# Designing a minibinder for an HTH-type transcriptional regulator

A tryptophan set in a run of aromatic residues near the end of the chain is the most distinctive feature of this largely helical binding site. The target is an HTH-type transcriptional regulator from Saprospiraceae, possibly just one domain of it, and the binder has 80 residues. All structures and binding changes here are computed, and none has been checked by experiment.

Target sequence: MNYPECRKRFIETWGKLGPQWGINRTMAQIHALLMVSPDALTADHIVQELEISKANAHMNLKCLVEWGLVSKECREGGRCEFYAAEKNIHRIFKQILIQRKKRELDPILTELDALVSCSDRCNESKEFRKMVLELRDFTQKADRALELLKKTDAHWFYNTLMKML

Starting binder: LDDDDDDDDDDDEDELLRLLEELLGDFFKLYSRLMSLYDKPKKTGSNSPVVPLIFRLLTIVFDFVFLLLFFLFFYRRRKR

Structure prediction before any mutation:
């Protein structure tokens, strides 16, 4: 009902949804905390509020920075220990797509290329080779579509998706 | 004045829409092949390396569709 309860519920809910996007529960909870915070937070604040270890917090903050979902902010003359979340939903969506492509799609293309090379030795497996080539073609089209999606602006993206749905 | 330099963006958008239509059709073909492989009794070794790849691709596509619906839902809730 009050703001602290709503804030905690949002963090918990985001943590449950994050794994569907390839983001572990703790990583998603840190992301949610930073998204609802008006100011950048220190790692110590995150540790205290989420009641997680320092090692866990630093590991997940490194991942969030690598994903482009969180940025480090530096104080003049001091350490770069403050973290802030990206708040533009279109940019968040794009960064998740980019990381999913790297982590899921690119390894599949590598595996498909290897399967094509191995299938050259098995003449009785023409159906297998045909299927592998079709899967590679599908995956290459998906990769091209993701590259084009990165170029879209927010206006086109939302208007086009609204028409489709 | 009608000769704008925006044609490059329109070509990319048209290609994206065409690719999305092709991917939708290809998705159903892959789903049908997965179901066919799952229904075959222990004939050709049901442990074909292709089955895990098809499953991973379908899972990725479902996740992308879910993610798109999720962000579209949030966009509509912001109201204008």
């Amino acid at each position: 009902m009050n703001y602290p309860e709503c804030r905690k519920r949002f963090i918990e809910t985001w943590g449950k949804l994050g794994p569907q996007w390839g983001i572990n529960r703790t990583m998603a909870q840190i992301h949610a905390l930073l998204m609802v915070s008006p100011d950048a937070l220190t790692a110590d604040h995150i540790v205290q509020e989420l009641e997680i270890s320092k090692a866990n917090a630093h590991m997940n903050l490194k991942c969030l920075v690598e994903w482009g979902l969180v940025s480090k902010e530096c104080r003049e003359g001091g350490r770069c220990e403050f973290y802030a979340a990206e708040k533009n939903i279109h940019r968040i969506f794009k960064q998740i797509l980019i990381q999913r492509k790297k982590r899921e799609l690119d390894p599949i293309l590598t595996e498909l290329d290897a399967l094509v090379s191995c299938s050259d030795r098995c003449n009785e497996s023409k159906e297998f080779r045909k299927m592998v080539l079709e899967l590679r073609d599908f995956t290459q089209k998906a990769d091209r579509a993701l590259e084009l999606l990165k170029k879209t602006d927010a206006h086109w993206f939302y208007n086009t998706l609204m028409k489709m749905l | 004045l009608d000769d704008d330099d925006d044609d490059d963006d329109d070509d990319d958008e048209d290609e994206l829409l065409r690719l999305l239509e092709e991917l939708l059709g290809d998705f159903f073909k892959l789903y049908s092949r997965l179901m066919s492989l799952y229904d075959k009794p222990k004939k050709t070794g049901s442990n074909s390396p292709v089955v895990p790849l098809i499953f991973r691709l379908l899972t990725i596509v479902f996740d992308f569709v879910f993610l798109l619906l999720f962000f579209l839902f949030f966009y509509r809730r912001r109201k204008r």

Each candidate adds mutations to the best design so far and is compared with it. Mutations are always in the binder.

## 1. E15P/F64I

Problem: What do E15P in the binder's second helix and F64I in its third do?

Solution: The candidate is predicted to bind worse and is dropped. P15 loses glutamate's salt bridge to target R144 and only grazes L148. I64 keeps target R100 but trades L97 for L146. The pose shifts, and binder D12 loses its salt bridge to K151. Proline's tendency to disrupt helices may contribute.

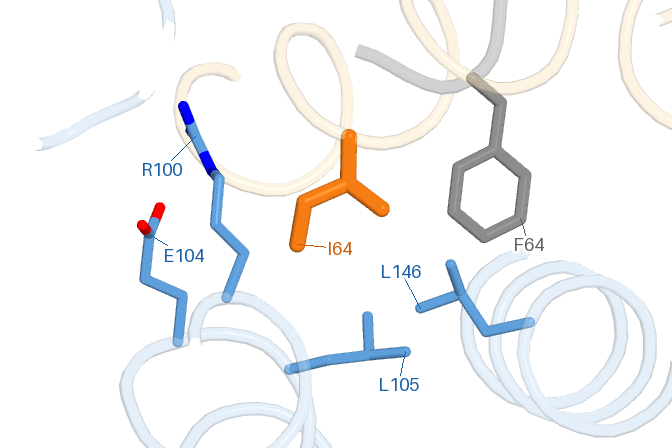
F64I with target R100, E104, L105 and L146, the old binder overlaid on the new pose; old side chains are gray, new ones orange and target residues blue. The close-ups each come from a single predicted structure, whose polar contacts are dashed; the text counts only contacts that most of the models share.

## 2. L23V/F64V

Problem: How does the design respond to two valines, L23V/F64V?

Solution: The predicted effect is negative, and neither is kept. Binder L23 ordinarily rests against target F138, K141 and A142, and F64 against L97 and R100. The candidate has no reliable pose, so the idea that valine is too short remains an inference.

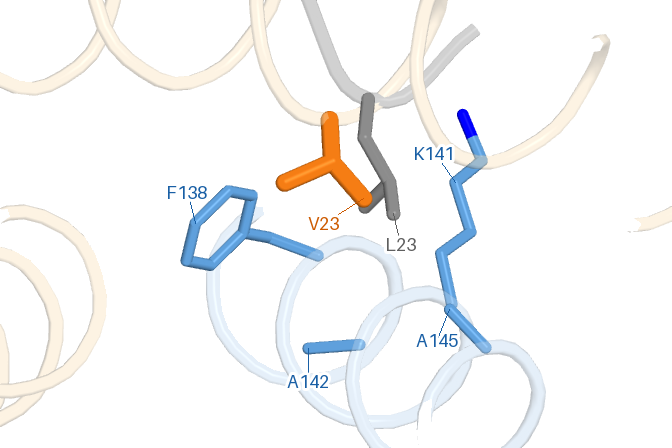
L23V beside target F138, K141, A142 and A145.

## 3. L16F/R33K

Problem: What follows from L16F/R33K, both in the second helix?

Solution: Predicted binding is about the same, so the starting design stays. F16 keeps leucine's contacts with target A145, L148, L149 and W156 and adds T160, suggesting room for either hydrophobic shape. K33, positive like arginine, still touches target M131 and pairs with E134.

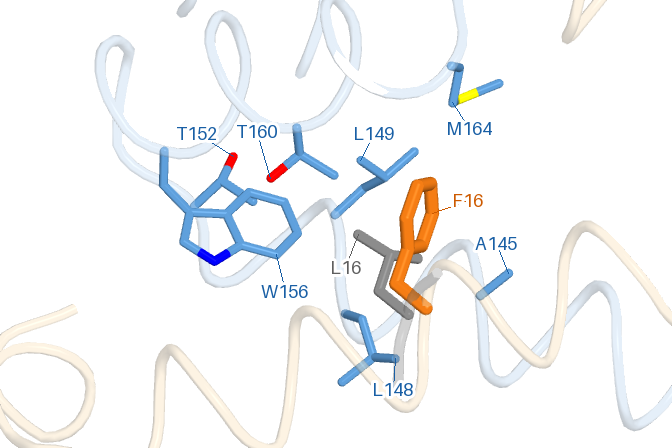
L16F among target A145, L148, L149, W156 and T160.

## 4. D8M/E13K

Problem: What happens with D8M in a loop and E13K in the second helix?

Solution: This candidate comes out ahead in the prediction and becomes the best design so far. Where aspartate had no stable contact, M8 lies against target L148, K151 and T152. K13 still leans on target W156, though without glutamate's hydrogen bond. Methionine's new nonpolar contact is a plausible cause, but the two mutations are not tested separately.

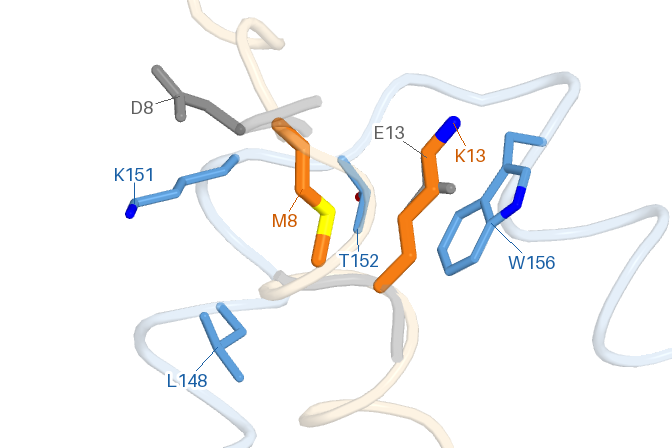
D8M/E13K with target L148, K151, T152 and W156.

## 5. R33Y/L67M/Y75W

Problem: How does R33Y in the second helix fare together with L67M/Y75W in the third?

Solution: The candidate is predicted to bind better, and all three carry forward. Flexible M67 keeps leucine's contacts with target W21, F93 and I96 and also reaches L97 and R100. W75 adds target H155 to A154 and Y158. Y33 stays on target M131, giving up a salt bridge to E134 but also a like-charge encounter with K130. Broader packing may outweigh the lost salt bridges, which include binder D63's to R100, though the credit cannot be divided.

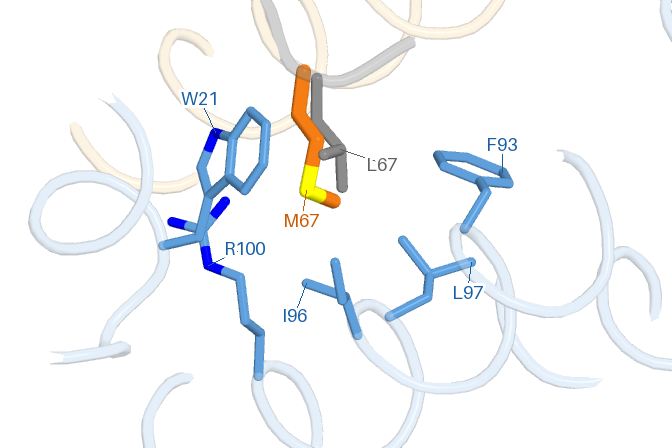
L67M among target W21, F93, I96, L97 and R100.

## 6. L57T/R76F

Problem: What is the effect of L57T/R76F in the third helix?

Solution: The candidate falls behind in the prediction and is set aside. Smaller, more polar T57 touches target L135 in place of I108 and F138, while F76 loses arginine's contact with target M162. Threonine probably suits this oily patch poorly, but either loss could matter.

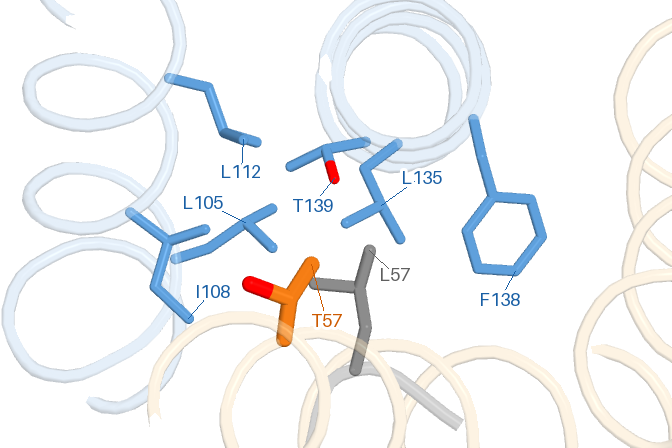
L57T near target I108, L135 and F138.

## 7. L1Q/R77A

Problem: What comes of L1Q/R77A, at opposite ends of the binder?

Solution: The predicted effect is positive, making this the best design so far. Neither position holds a steady contact with the target before or after, so the contacts do not explain the gain.

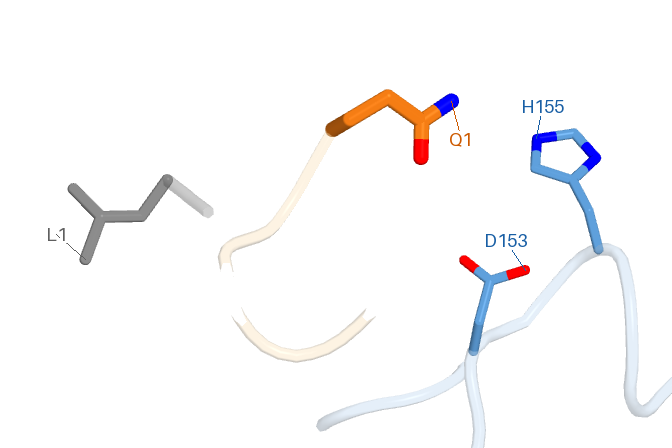
L1Q with target D153 and H155, the old binder overlaid on the new pose.

## 8. L17A/L30G

Problem: How does the second helix respond to L17A/L30G?

Solution: Predicted binding is worse, and the pair is discarded. Binder L17 only brushed target T160 and M164, whereas L30 sat against L135 and F138. Neither replacement holds a contact. Glycine both removes a hydrophobic side chain and tends to loosen helices, making it the likelier, though unproven, cause.

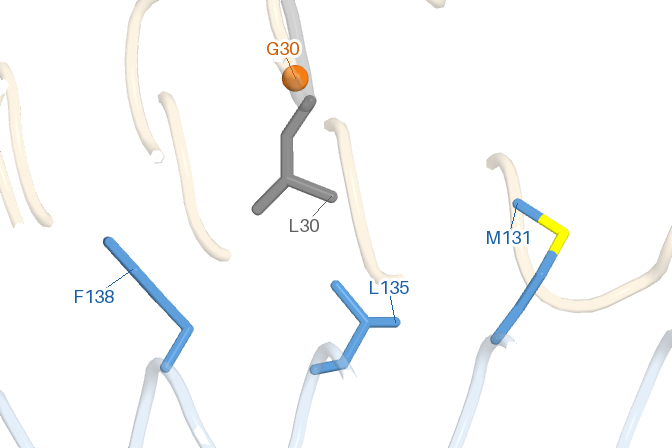
L30G beside target M131, L135 and F138.

## 9. L23I/D63Q

Problem: What do L23I in the second helix and D63Q in the third change?

Solution: The candidate finishes roughly level in the prediction and is not adopted. I23 preserves the contacts with target F138, K141 and A142, consistent with a need for leucine-like bulk here. Q63 hydrogen-bonds to target R100, which aspartate hardly reached, but the pair brings no net gain.

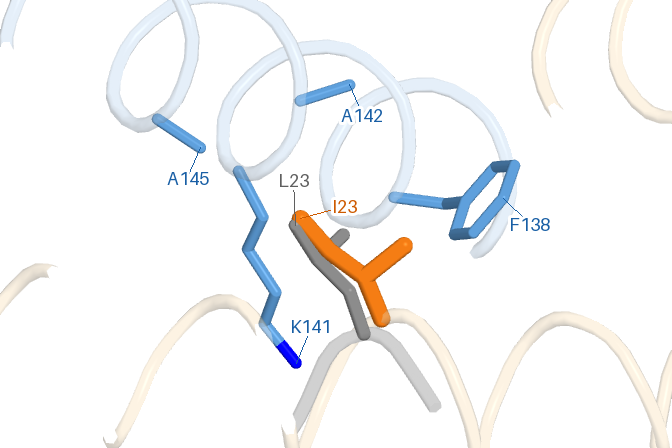
L23I with target F138, K141, A142 and A145.

## 10. L20F/R56Y

Problem: What happens when L20F/R56Y introduces two aromatic rings?

Solution: The candidate is predicted to bind far worse and is dropped. Y56 stays against target I108 but cannot make arginine's salt bridge to E111. F20 grazes target L149 and M164, where leucine had no stable contact. The lost charge pair may matter, as may fitting a ring at binder position 20.

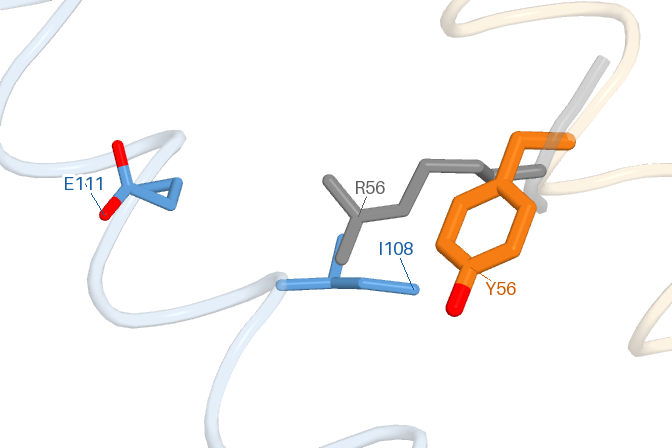
R56Y beside target I108 and E111.

## 11. W75N/R78K

Problem: How does W75N/R78K, near the end of the third helix, fare?

Solution: It comes out behind in the prediction and is not kept. Binder W75 spans target I89, A154, H155 and Y158, but N75 retains only Y158. K78 also loses arginine's contact with I89. Together these losses suggest that this end of the site favors broad side chains.

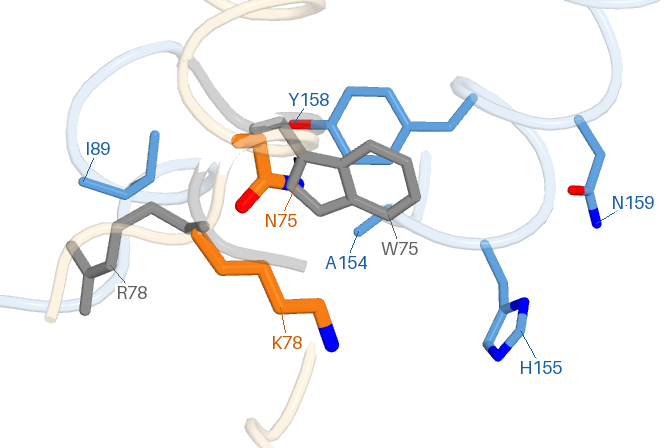
W75N/R78K with target I89, A154, H155 and Y158.

## 12. L17F/F70H

Problem: What results from L17F in the second helix with F70H in the third?

Solution: Predicted binding hardly changes, and the best design so far stands. Binder F17 settles against target W156, T160 and M164, more fully than leucine did. H70 keeps target L17 and W21 and hydrogen-bonds to the latter, but loses W14. The gains and losses may cancel.

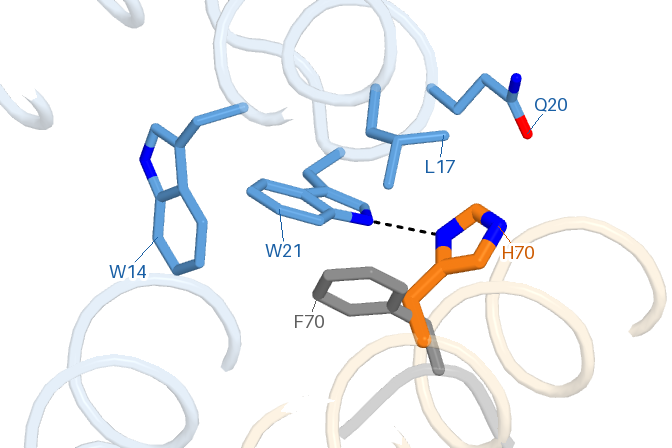
F70H with target W14, L17, Q20 and W21.

## 13. I54L/R78Y

Problem: What does I54L/R78Y do in the third helix?

Solution: The predicted effect is about neutral, so neither carries forward. L54 keeps target L135 but lets go of M131. Y78 rests on target I89 as arginine did, suggesting that this contact does not require a positive charge.

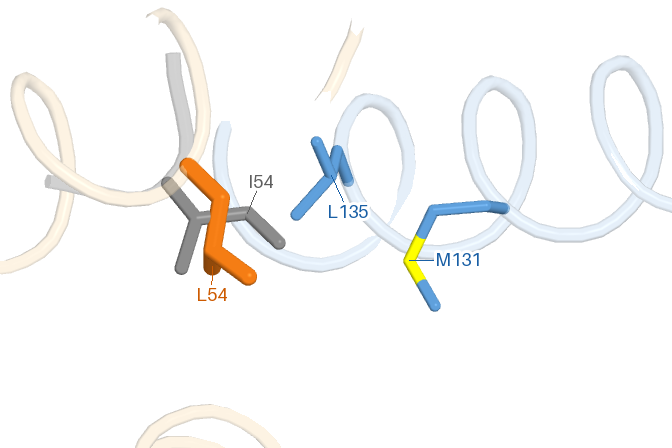
I54L beside target M131 and L135.

## 14. L20I/M67A

Problem: How does the design take L20I in the second helix with M67A in the third?

Solution: It lands far behind in the prediction and is discarded. A67 keeps only target W21, losing F93, I96, L97 and R100, while I20 gains a contact with target M164. An underfilled hydrophobic patch is a natural explanation, although the mutation at binder position 20 may share the cost.

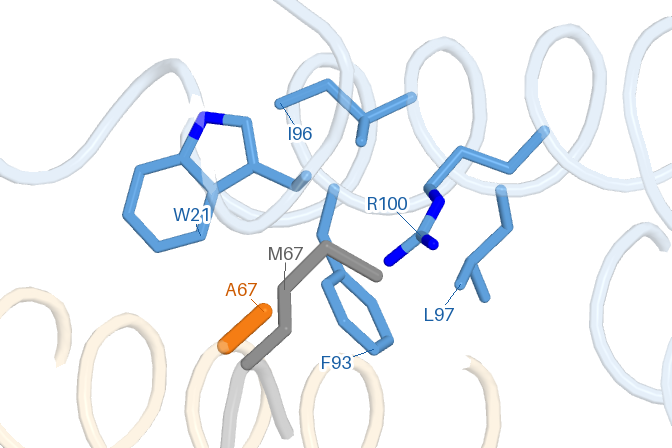
M67A among target W21, F93, I96, L97 and R100.

## 15. L20P/D26L

Problem: What is the outcome of L20P/D26L in the second helix?

Solution: This candidate is predicted to bind worse and is set aside. L26 lies against target D137, F138 and K141, removing aspartate's like-charge encounter with D137 but also its salt bridge to K141. Binder E22 loses its bridge to K141 too. P20 just skims target M164 and may distort the helix.

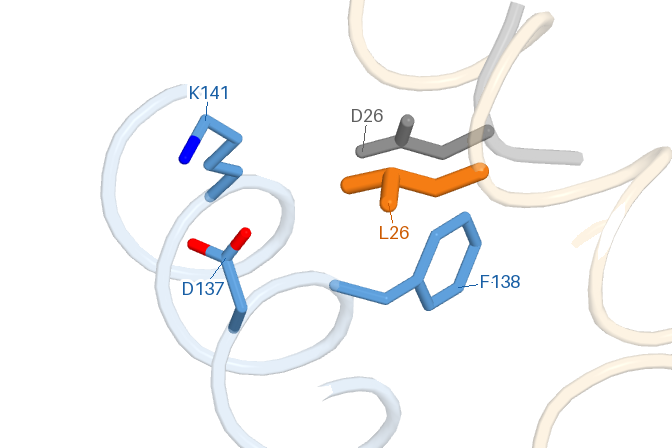
D26L with target D137, F138 and K141.

## 16. D4G/F27I/S46E

Problem: What comes of D4G in the first helix, F27I in the second and S46E in a loop?

Solution: The prediction is essentially unchanged, and none is kept. G4 comes lightly against target D153, where aspartate had no stable contact. I27 meets target F138 more firmly than phenylalanine did. E46, like serine, has no steady target partner. These small changes appear to add little together.

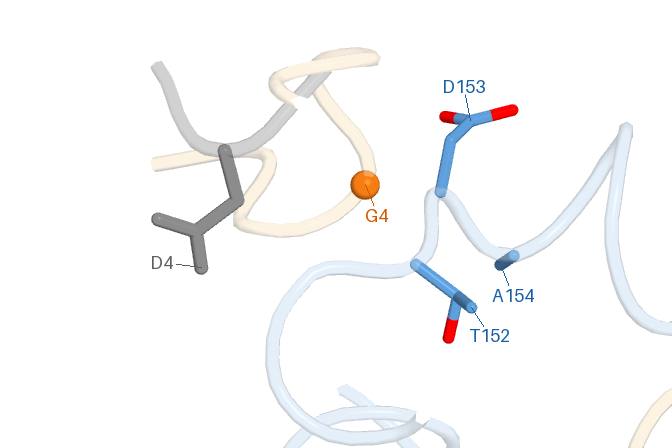
D4G near target T152, D153 and A154, the old binder overlaid on the new pose.

## The final design

Candidate 7 is the best overall, carrying L1Q/D8M/E13K/R33Y/L67M/Y75W/R77A. It is predicted to bind far better than the starting design, and its interface is modelled with confidence.

Final binder: QDDDDDDMDDDDKDELLRLLEELLGDFFKLYSYLMSLYDKPKKTGSNSPVVPLIFRLLTIVFDFVFMLLFFLFFWRARKR

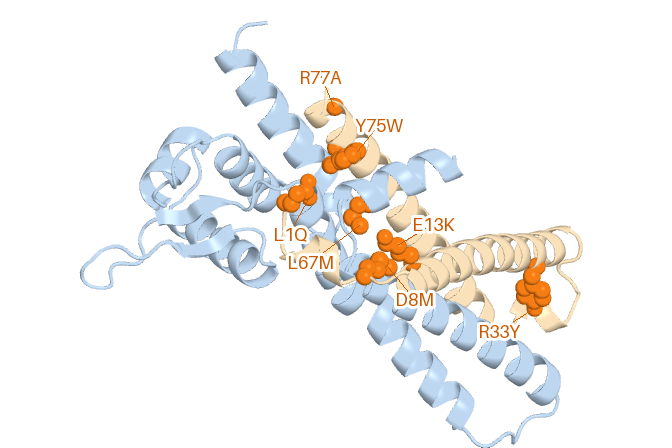
The final complex, with the target pale blue, the binder pale orange and side chains that differ from the start as orange spheres.

## What this target wants

The predictions favor two long helices with substantial hydrophobic side chains facing the target. On the second helix, binder position 16 takes leucine or phenylalanine against target L148, L149 and W156. Position 23 takes leucine or isoleucine against F138, and L30 covers L135 and F138. Just before this helix, methionine at position 8 extends the interface to target T152.

On the third helix, the favored arrangement has binder L57 against target I108 and F138, F64 against L97, and M67 reaching from W21 to R100. Binder F70, F71 and F74 gather around target W14, and W75 spans I89, H155 and Y158.

Complementary charges border this surface in the model: binder D12 pairs with target K151, E15 with R144, E22 and D26 with K141, and R56 with E111.

The predictions disfavor candidates that put proline or glycine in the second helix, shrink the main hydrophobic side chains or remove the charge at binder position 15, 26 or 56. Binder L20 also seems safest left alone, since every candidate altering it is predicted to bind worse despite its lack of steady target contact. Because mutations always come in groups, each preference for a single position remains an inference.